The surface covered by this binder lies toward the C-terminus of NrdR, a transcriptional repressor from Desulfotalea psychrophila. It consists mainly of two helical stretches and the loop between them, where nonpolar side chains are interspersed with charged ones. The binder is a helical miniprotein of 94 residues. All structures and binding effects here are computed, with a model's score for the interface standing in for measurement.

Target sequence: MKCPYCGHLDNKVIDSRINKDATITRRRRSCLACDQRFTTYERLEVMFPMLVKKDGRREAWDRHKLVVGIEKACEKRAVSRDKIDEFVDDIEHMLQDYGAKEISSSIVGEWVMERLPALDEVAYVRFASVYRQFKDVDEFMSELKNLLDARGGGDD

Starting binder sequence: DEIFDRFAEAVVAGDVETIFELFNELGAGLDKKEFLKNQNEAKKLLLKRGKYEYYMFGIKQFNGISFMKKKGYSKKEINKIIILYQKAEIKKLQ

Structure prediction before any mutation:
Amino acid sequence: MKCPYCGHLDNKVIDSRINKDATITRRRRSCLACDQRFTTYERLEVMFPMLVKKDGRREAWDRHKLVVGIEKACEKRAVSRDKIDEFVDDIEHMLQDYGAKEISSSIVGEWVMERLPALDEVAYVRFASVYRQFKDVDEFMSELKNLLDARGGGDD
Amino acid sequence: DEIFDRFAEAVVAGDVETIFELFNELGAGLDKKEFLKNQNEAKKLLLKRGKYEYYMFGIKQFNGISFMKKKGYSKKEINKIIILYQKAEIKKLQ
């Protein structure tokens, strides 16, 4: 770590403190050349795959977007904040274990859809309706086309 | 929003009559006897495959009615299409 005062690379840690949730370590360091003191922060580098949207855009994983979506689906339901956090933690563990640099957003959506009924079945239906809106319309219209074609051109 | 929330509760409860009422509030002109008959038969067959198969069937109907209403379909047209969709699903499952 380069000293911000003199540029020397060697230093020693003279104090370490961990924040309340143990996710960040604050270290007080002393430069071995100039004895000046400076502070560094250490945190786990969490590597989530990039989300690939249906239109091909790439965006970083955003825990908050999923939490908000689940909270909205659970509105007026007897589902605790802790249970929602545990659900999202499980999804994030699956993202970390995925083993690729990128993941389709539809794969993540399917993971959520598979797990959400265990949290709340009404929340599942609410989330599923929003998540599947364009897919459901496309499937519905395709089924209608097939029915009209099978009938020979026009009567329902 | 309130219609969808009531729908989500009704579909999980298996309450076909409430679903009928909500779809008509949404803007469909469903024939009561034919809709209830077909919806109950579809529910019976889909629940044998799993309750989430029935939930997805209901969600597709809700989204389909919403789409057709936005596109200006008449109540008569929406009824005809939804009844046809019910019958096609029953035939596929038999």

Binder helices 1, 4 and 5 face the target. Each mutant is compared with the template, the best design so far, which at first is the starting sequence.

The first mutation, L26M, replaces a leucine in binder helix 2 that makes no lasting contact with the target. The modelled interaction is essentially unchanged. Methionine does not engage the target either, so the exchange probably goes unfelt at the interface. The template keeps L26.

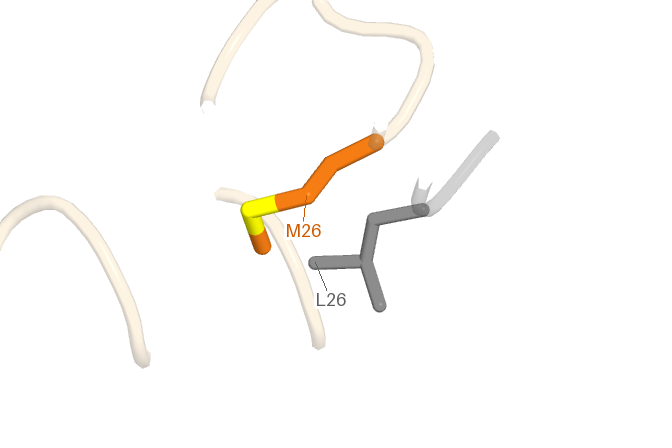
L26M, with the old side chain in gray and the new one in orange; target residues, blue in close-ups, are too distant to appear here. In every panel, a dashed line is a polar contact in that particular model; only those that persist from model to model count as bonds in the text.

N63H alters a helix 4 asparagine that hydrogen bonds to target D136. This mutant performs on a par with the template in silico. Histidine preserves the bond and rests against target S129, Q133 and D136. One polar side chain apparently substitutes for the other without net benefit, and N63 stays.

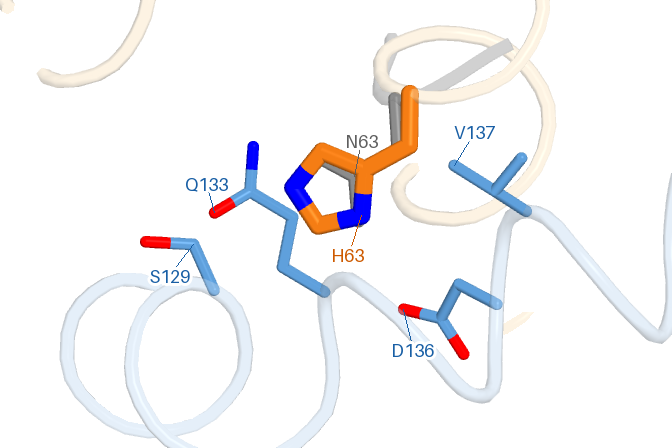
N63H beside target S129, Q133, D136 and V137.

In helix 1, F4L replaces a phenylalanine that lies against target R126 and S129. The mutant is predicted to bind more tightly and becomes the template. Leucine retains the S129 contact and adds none, so the contacts alone do not explain the gain. A smaller aliphatic side chain may simply fit more easily than the rigid ring.

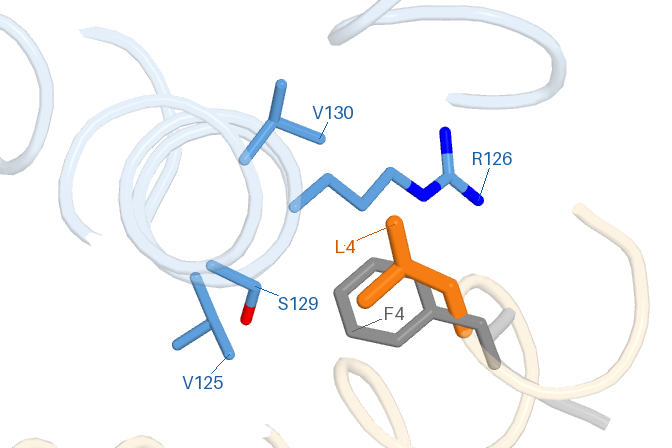
F4L with target V125, R126, S129 and V130.

F67A removes a helix 4 ring that touches target V137 and M141. By the score, the mutant is equivalent to the template. Alanine still reaches V137 but gives up M141, while binder V11 gains contact with target V125. The ring seems dispensable, but the template is left as it is.

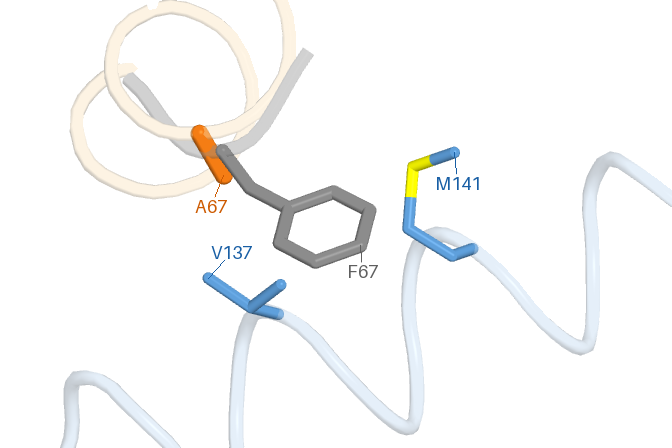
F67A next to target V137 and M141.

E9I puts isoleucine in place of a helix 1 glutamate that rests on target V122. The mutation is expected neither to help nor to hurt. Isoleucine meets the same valine, suggesting that this contact gains little from a more hydrophobic partner. E9 is retained.

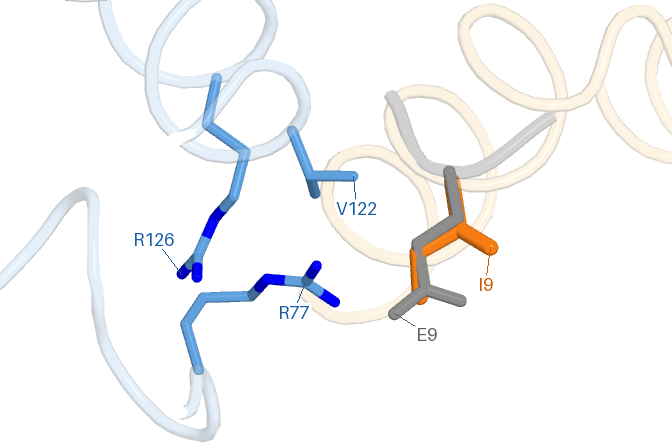
E9I with target R77, V122 and R126.

The next mutant combines K37R, at a helix 3 position with no stable target contact, and L84K, at a helix 5 leucine that only grazes target L147. Predicted binding stays about level, and neither mutation is kept. R37 remains out of contact, while K84 lies against L147, presumably through its methylene groups. Elsewhere, binder K92 loses its salt bridge to target E143, and binder K80 comes near the similarly charged target R151. These shifts may offset any benefit from packing.

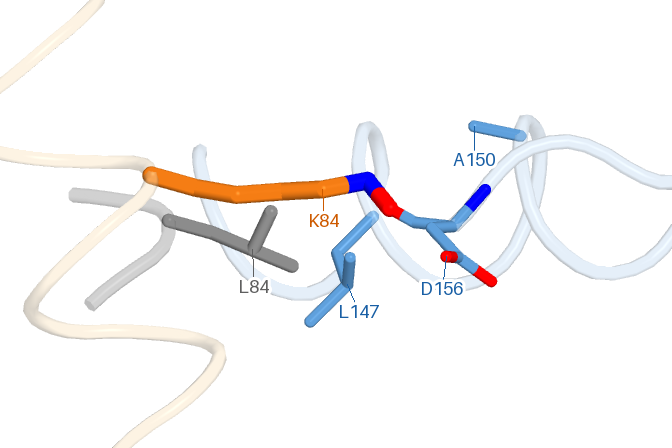
L84K near target L147, A150 and D156.

L84K is then paired with M56D, which replaces a helix 4 methionine lying against target R132. In silico, the pair roughly matches the template. Aspartate forms a salt bridge with R132 and a hydrogen bond to target Y124, and K84 again contacts target L147. The new polar bonds may only repay the cost of stripping water from a carboxylate, although M56D is not tested alone. Both mutations are set aside.

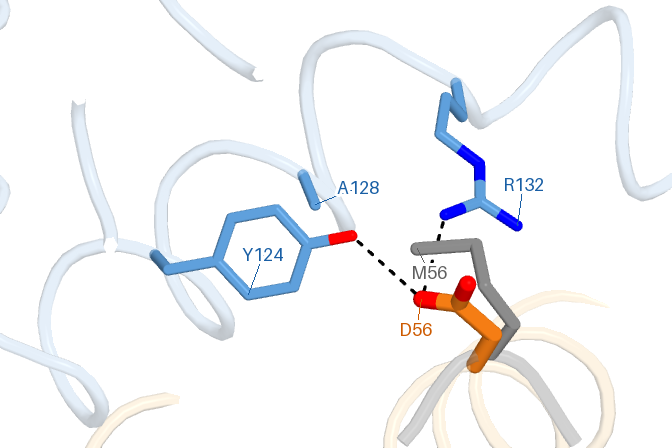
M56D among target Y124, A128 and R132.

K60R changes a helix 4 lysine that touches target D136, forms a salt bridge with target E139 and sits near the positive charge of target R132. The modelled interaction is about as strong as before. Arginine reproduces this arrangement, including the nearby like charge, which probably explains the similar result. Binder K92 loses its salt bridge to target E143, and the template is unchanged.

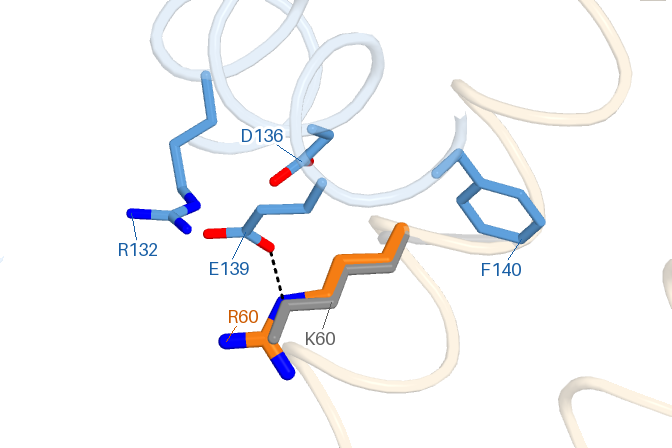
K60R with target R132, D136, E139 and F140.

In helix 5, Y85L replaces a tyrosine that leans on target F140. The score scarcely distinguishes mutant from template. Leucine also packs against F140, so a nonpolar side chain appears sufficient without an aromatic ring. The bridge from binder K92 to target E143 again disappears at little apparent cost. Y85 remains.

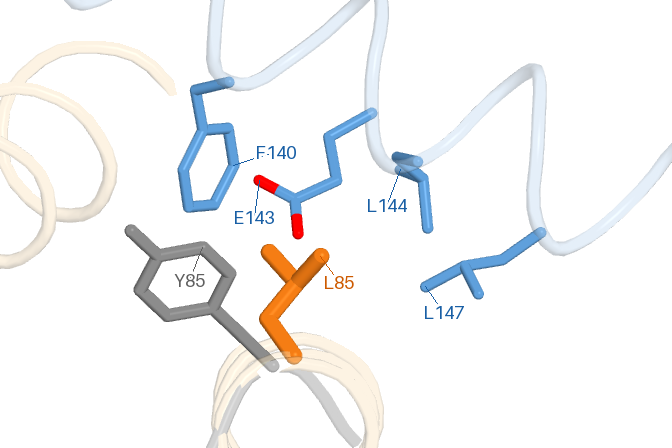
Y85L facing target F140, E143, L144 and L147.

L84E introduces a negative charge where the helix 5 leucine brushes target L147. The mutant is predicted to bind about as tightly as the template and is not carried forward. Glutamate likewise makes only glancing contact. Because leucine, lysine and glutamate are all tolerated, this position probably lies at the solvent-exposed rim.

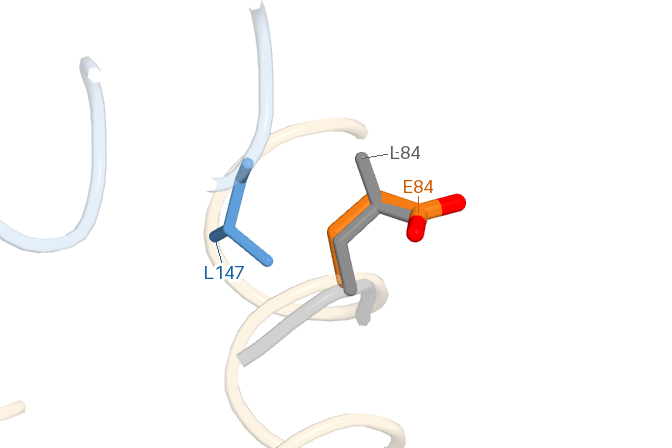
L84E beside target L147.

Y55R replaces a helix 4 tyrosine that hydrogen bonds to target E121 and packs against target E121, Y124 and V125. This mutant underperforms in silico, so Y55 stays. Arginine makes a salt bridge with E121 and still touches V125, but the Y124 contact is lost, as is the packing of binder K51 against E121. The likely lesson is that a flexible, charged chain cannot replace a ring that supplies both a broad packing face and a well-placed hydroxyl.

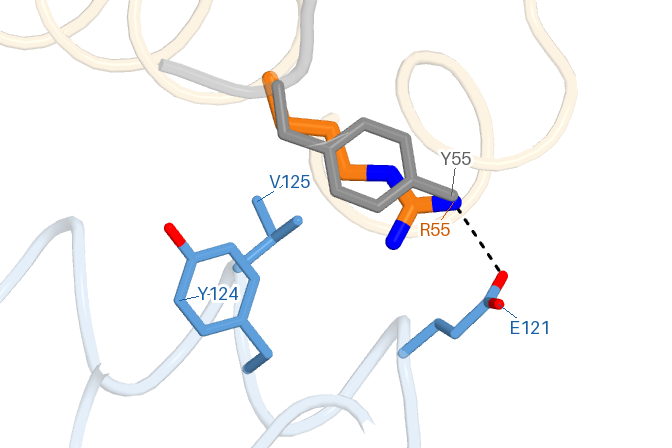
Y55R with target E121, Y124 and V125.

K60R and F67A are now made together in helix 4. In the template, the lysine contacts target D136 and E139 near target R132, and the phenylalanine covers target V137 and M141. The double mutant is superior by the score and becomes the template, with F4L retained. R60 now forms a salt bridge with target E143, away from R132 and its former acidic partners, while A67 keeps the V137 contact. Binder M68 and K71 also reach V137, and binder N63 trades its bond to D136 for contact with target F134. Binder I81 and K92 lose their contacts with target L144 and E143, respectively.

Since neither mutation is predicted to help alone, the gain belongs to the combination. Plausibly, removing the ring lets helix 4 settle differently, giving arginine access to an acidic partner farther from the repelling charge.

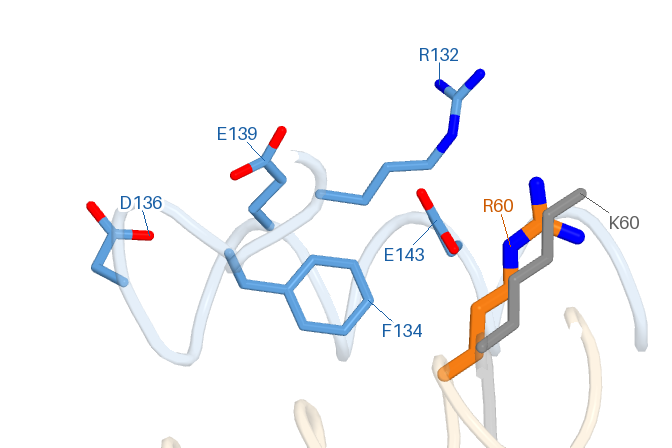
K60R in the double mutant with F67A, shown with target R132, F134, D136, E139 and E143.

I59M exchanges a helix 4 isoleucine that nestles against target V125, A128 and S129 for methionine. The modelled interaction gets much weaker, and the mutation is rejected. Methionine touches the same residues, but its neighbors are disturbed: binder Y55 loses target Y124, binder M56 loses target R132, and binder R60 switches from target E143 back to E139. The compact, branched shape of isoleucine may set how the helix is seated in a way that a longer, unbranched chain cannot.

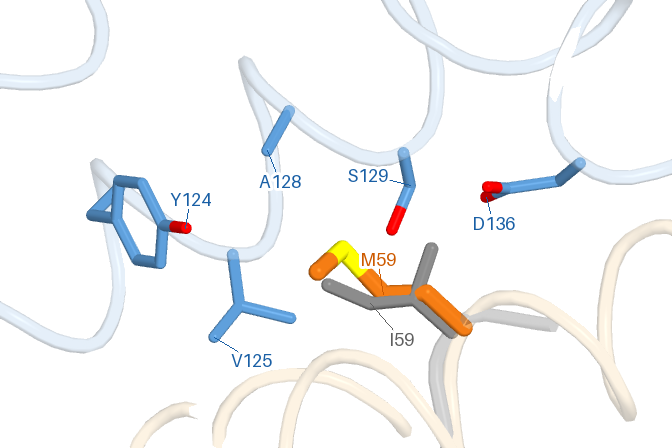
I59M amid target Y124, V125, A128, S129 and D136.

N63W replaces an asparagine that, in the current template, hydrogen bonds to the side chain of target S129 and the backbone of target S129 and R132, and touches target F134. The mutant is predicted to bind far more weakly. Tryptophan spreads over target S129, R132, Q133 and F134 but keeps only the hydrogen bond to the S129 backbone. Binder L4 and I59 lose contact with S129, and binder M56 with R132. The smaller histidine is tolerated in the starting template, so the bulk of the indole is a likely culprit, wedging the surfaces apart. N63 is kept.

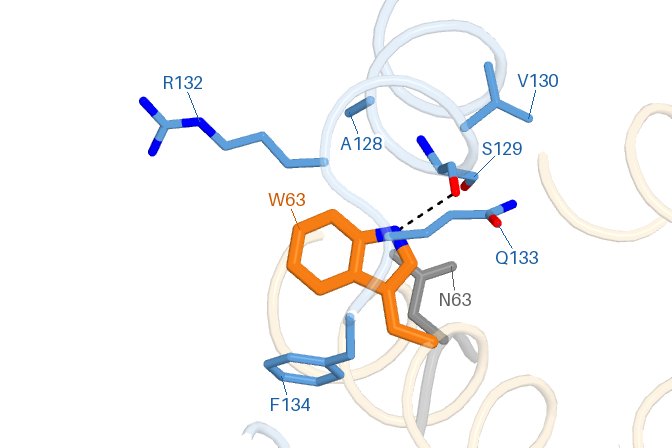
N63W with target A128, S129, V130, R132, Q133 and F134.

Another mutant joins D1K, at the binder's N-terminus and without steady target contact, to E89W, at a helix 5 glutamate that just skims target L147. Together they have no appreciable effect in silico, and neither is adopted. K1 finds no partner. W89 packs against L147 and binder L84 reaches target L144, but binder A88 and K92 lose L147, so the ring seems to redistribute packing more than add to it.

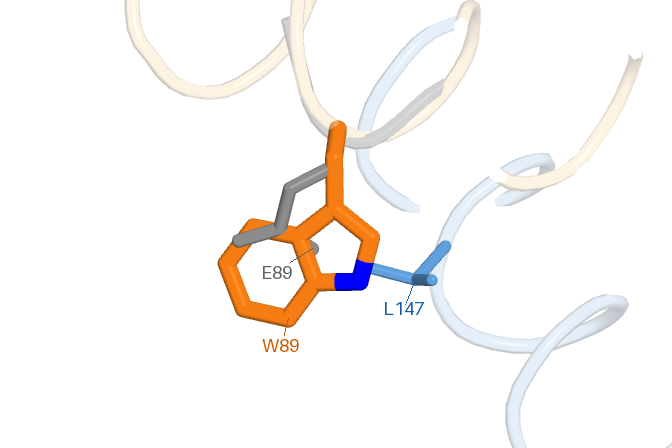
E89W next to target L147.

The best design of the series carries F4L, K60R and F67A. It outperforms the starting binder in silico by a wide margin, and its interface is predicted with confidence.

Final binder sequence: DEILDRFAEAVVAGDVETIFELFNELGAGLDKKEFLKNQNEAKKLLLKRGKYEYYMFGIRQFNGISAMKKKGYSKKEINKIIILYQKAEIKKLQ

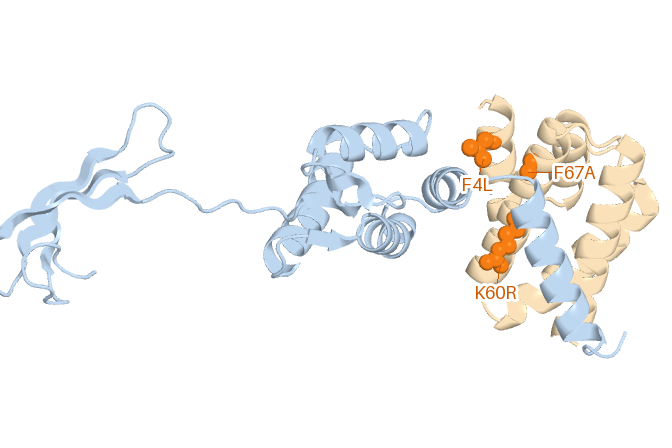
The final complex, with the target in pale blue, the binder in pale orange and the side chains changed by F4L, K60R and F67A as orange spheres.

For this target, the predictions favor an interface built around binder helix 4. Position 55 suits a tyrosine that bonds to target E121 while covering target Y124 and V125. Position 59 calls for a compact, branched hydrophobic residue over target V125, A128 and S129, and position 63 for a modestly sized polar residue that can hydrogen bond in and around the target's loop. Arginine at 60 and alanine at 67 are favored as a pair, meeting target E143 and V137. On helix 1, leucine is preferred to phenylalanine at position 4, beside target S129.

Binder helix 5 covers the nonpolar patch around target F140, L144 and L147 and appears more forgiving, accepting tyrosine or leucine at 85 and either charge at 84. The substitutions to avoid are arginine at 55 and, above all, methionine at 59 and tryptophan at 63. In the center of this interface, the predictions favor preserving the fit of neighboring side chains over adding bulk or a salt bridge.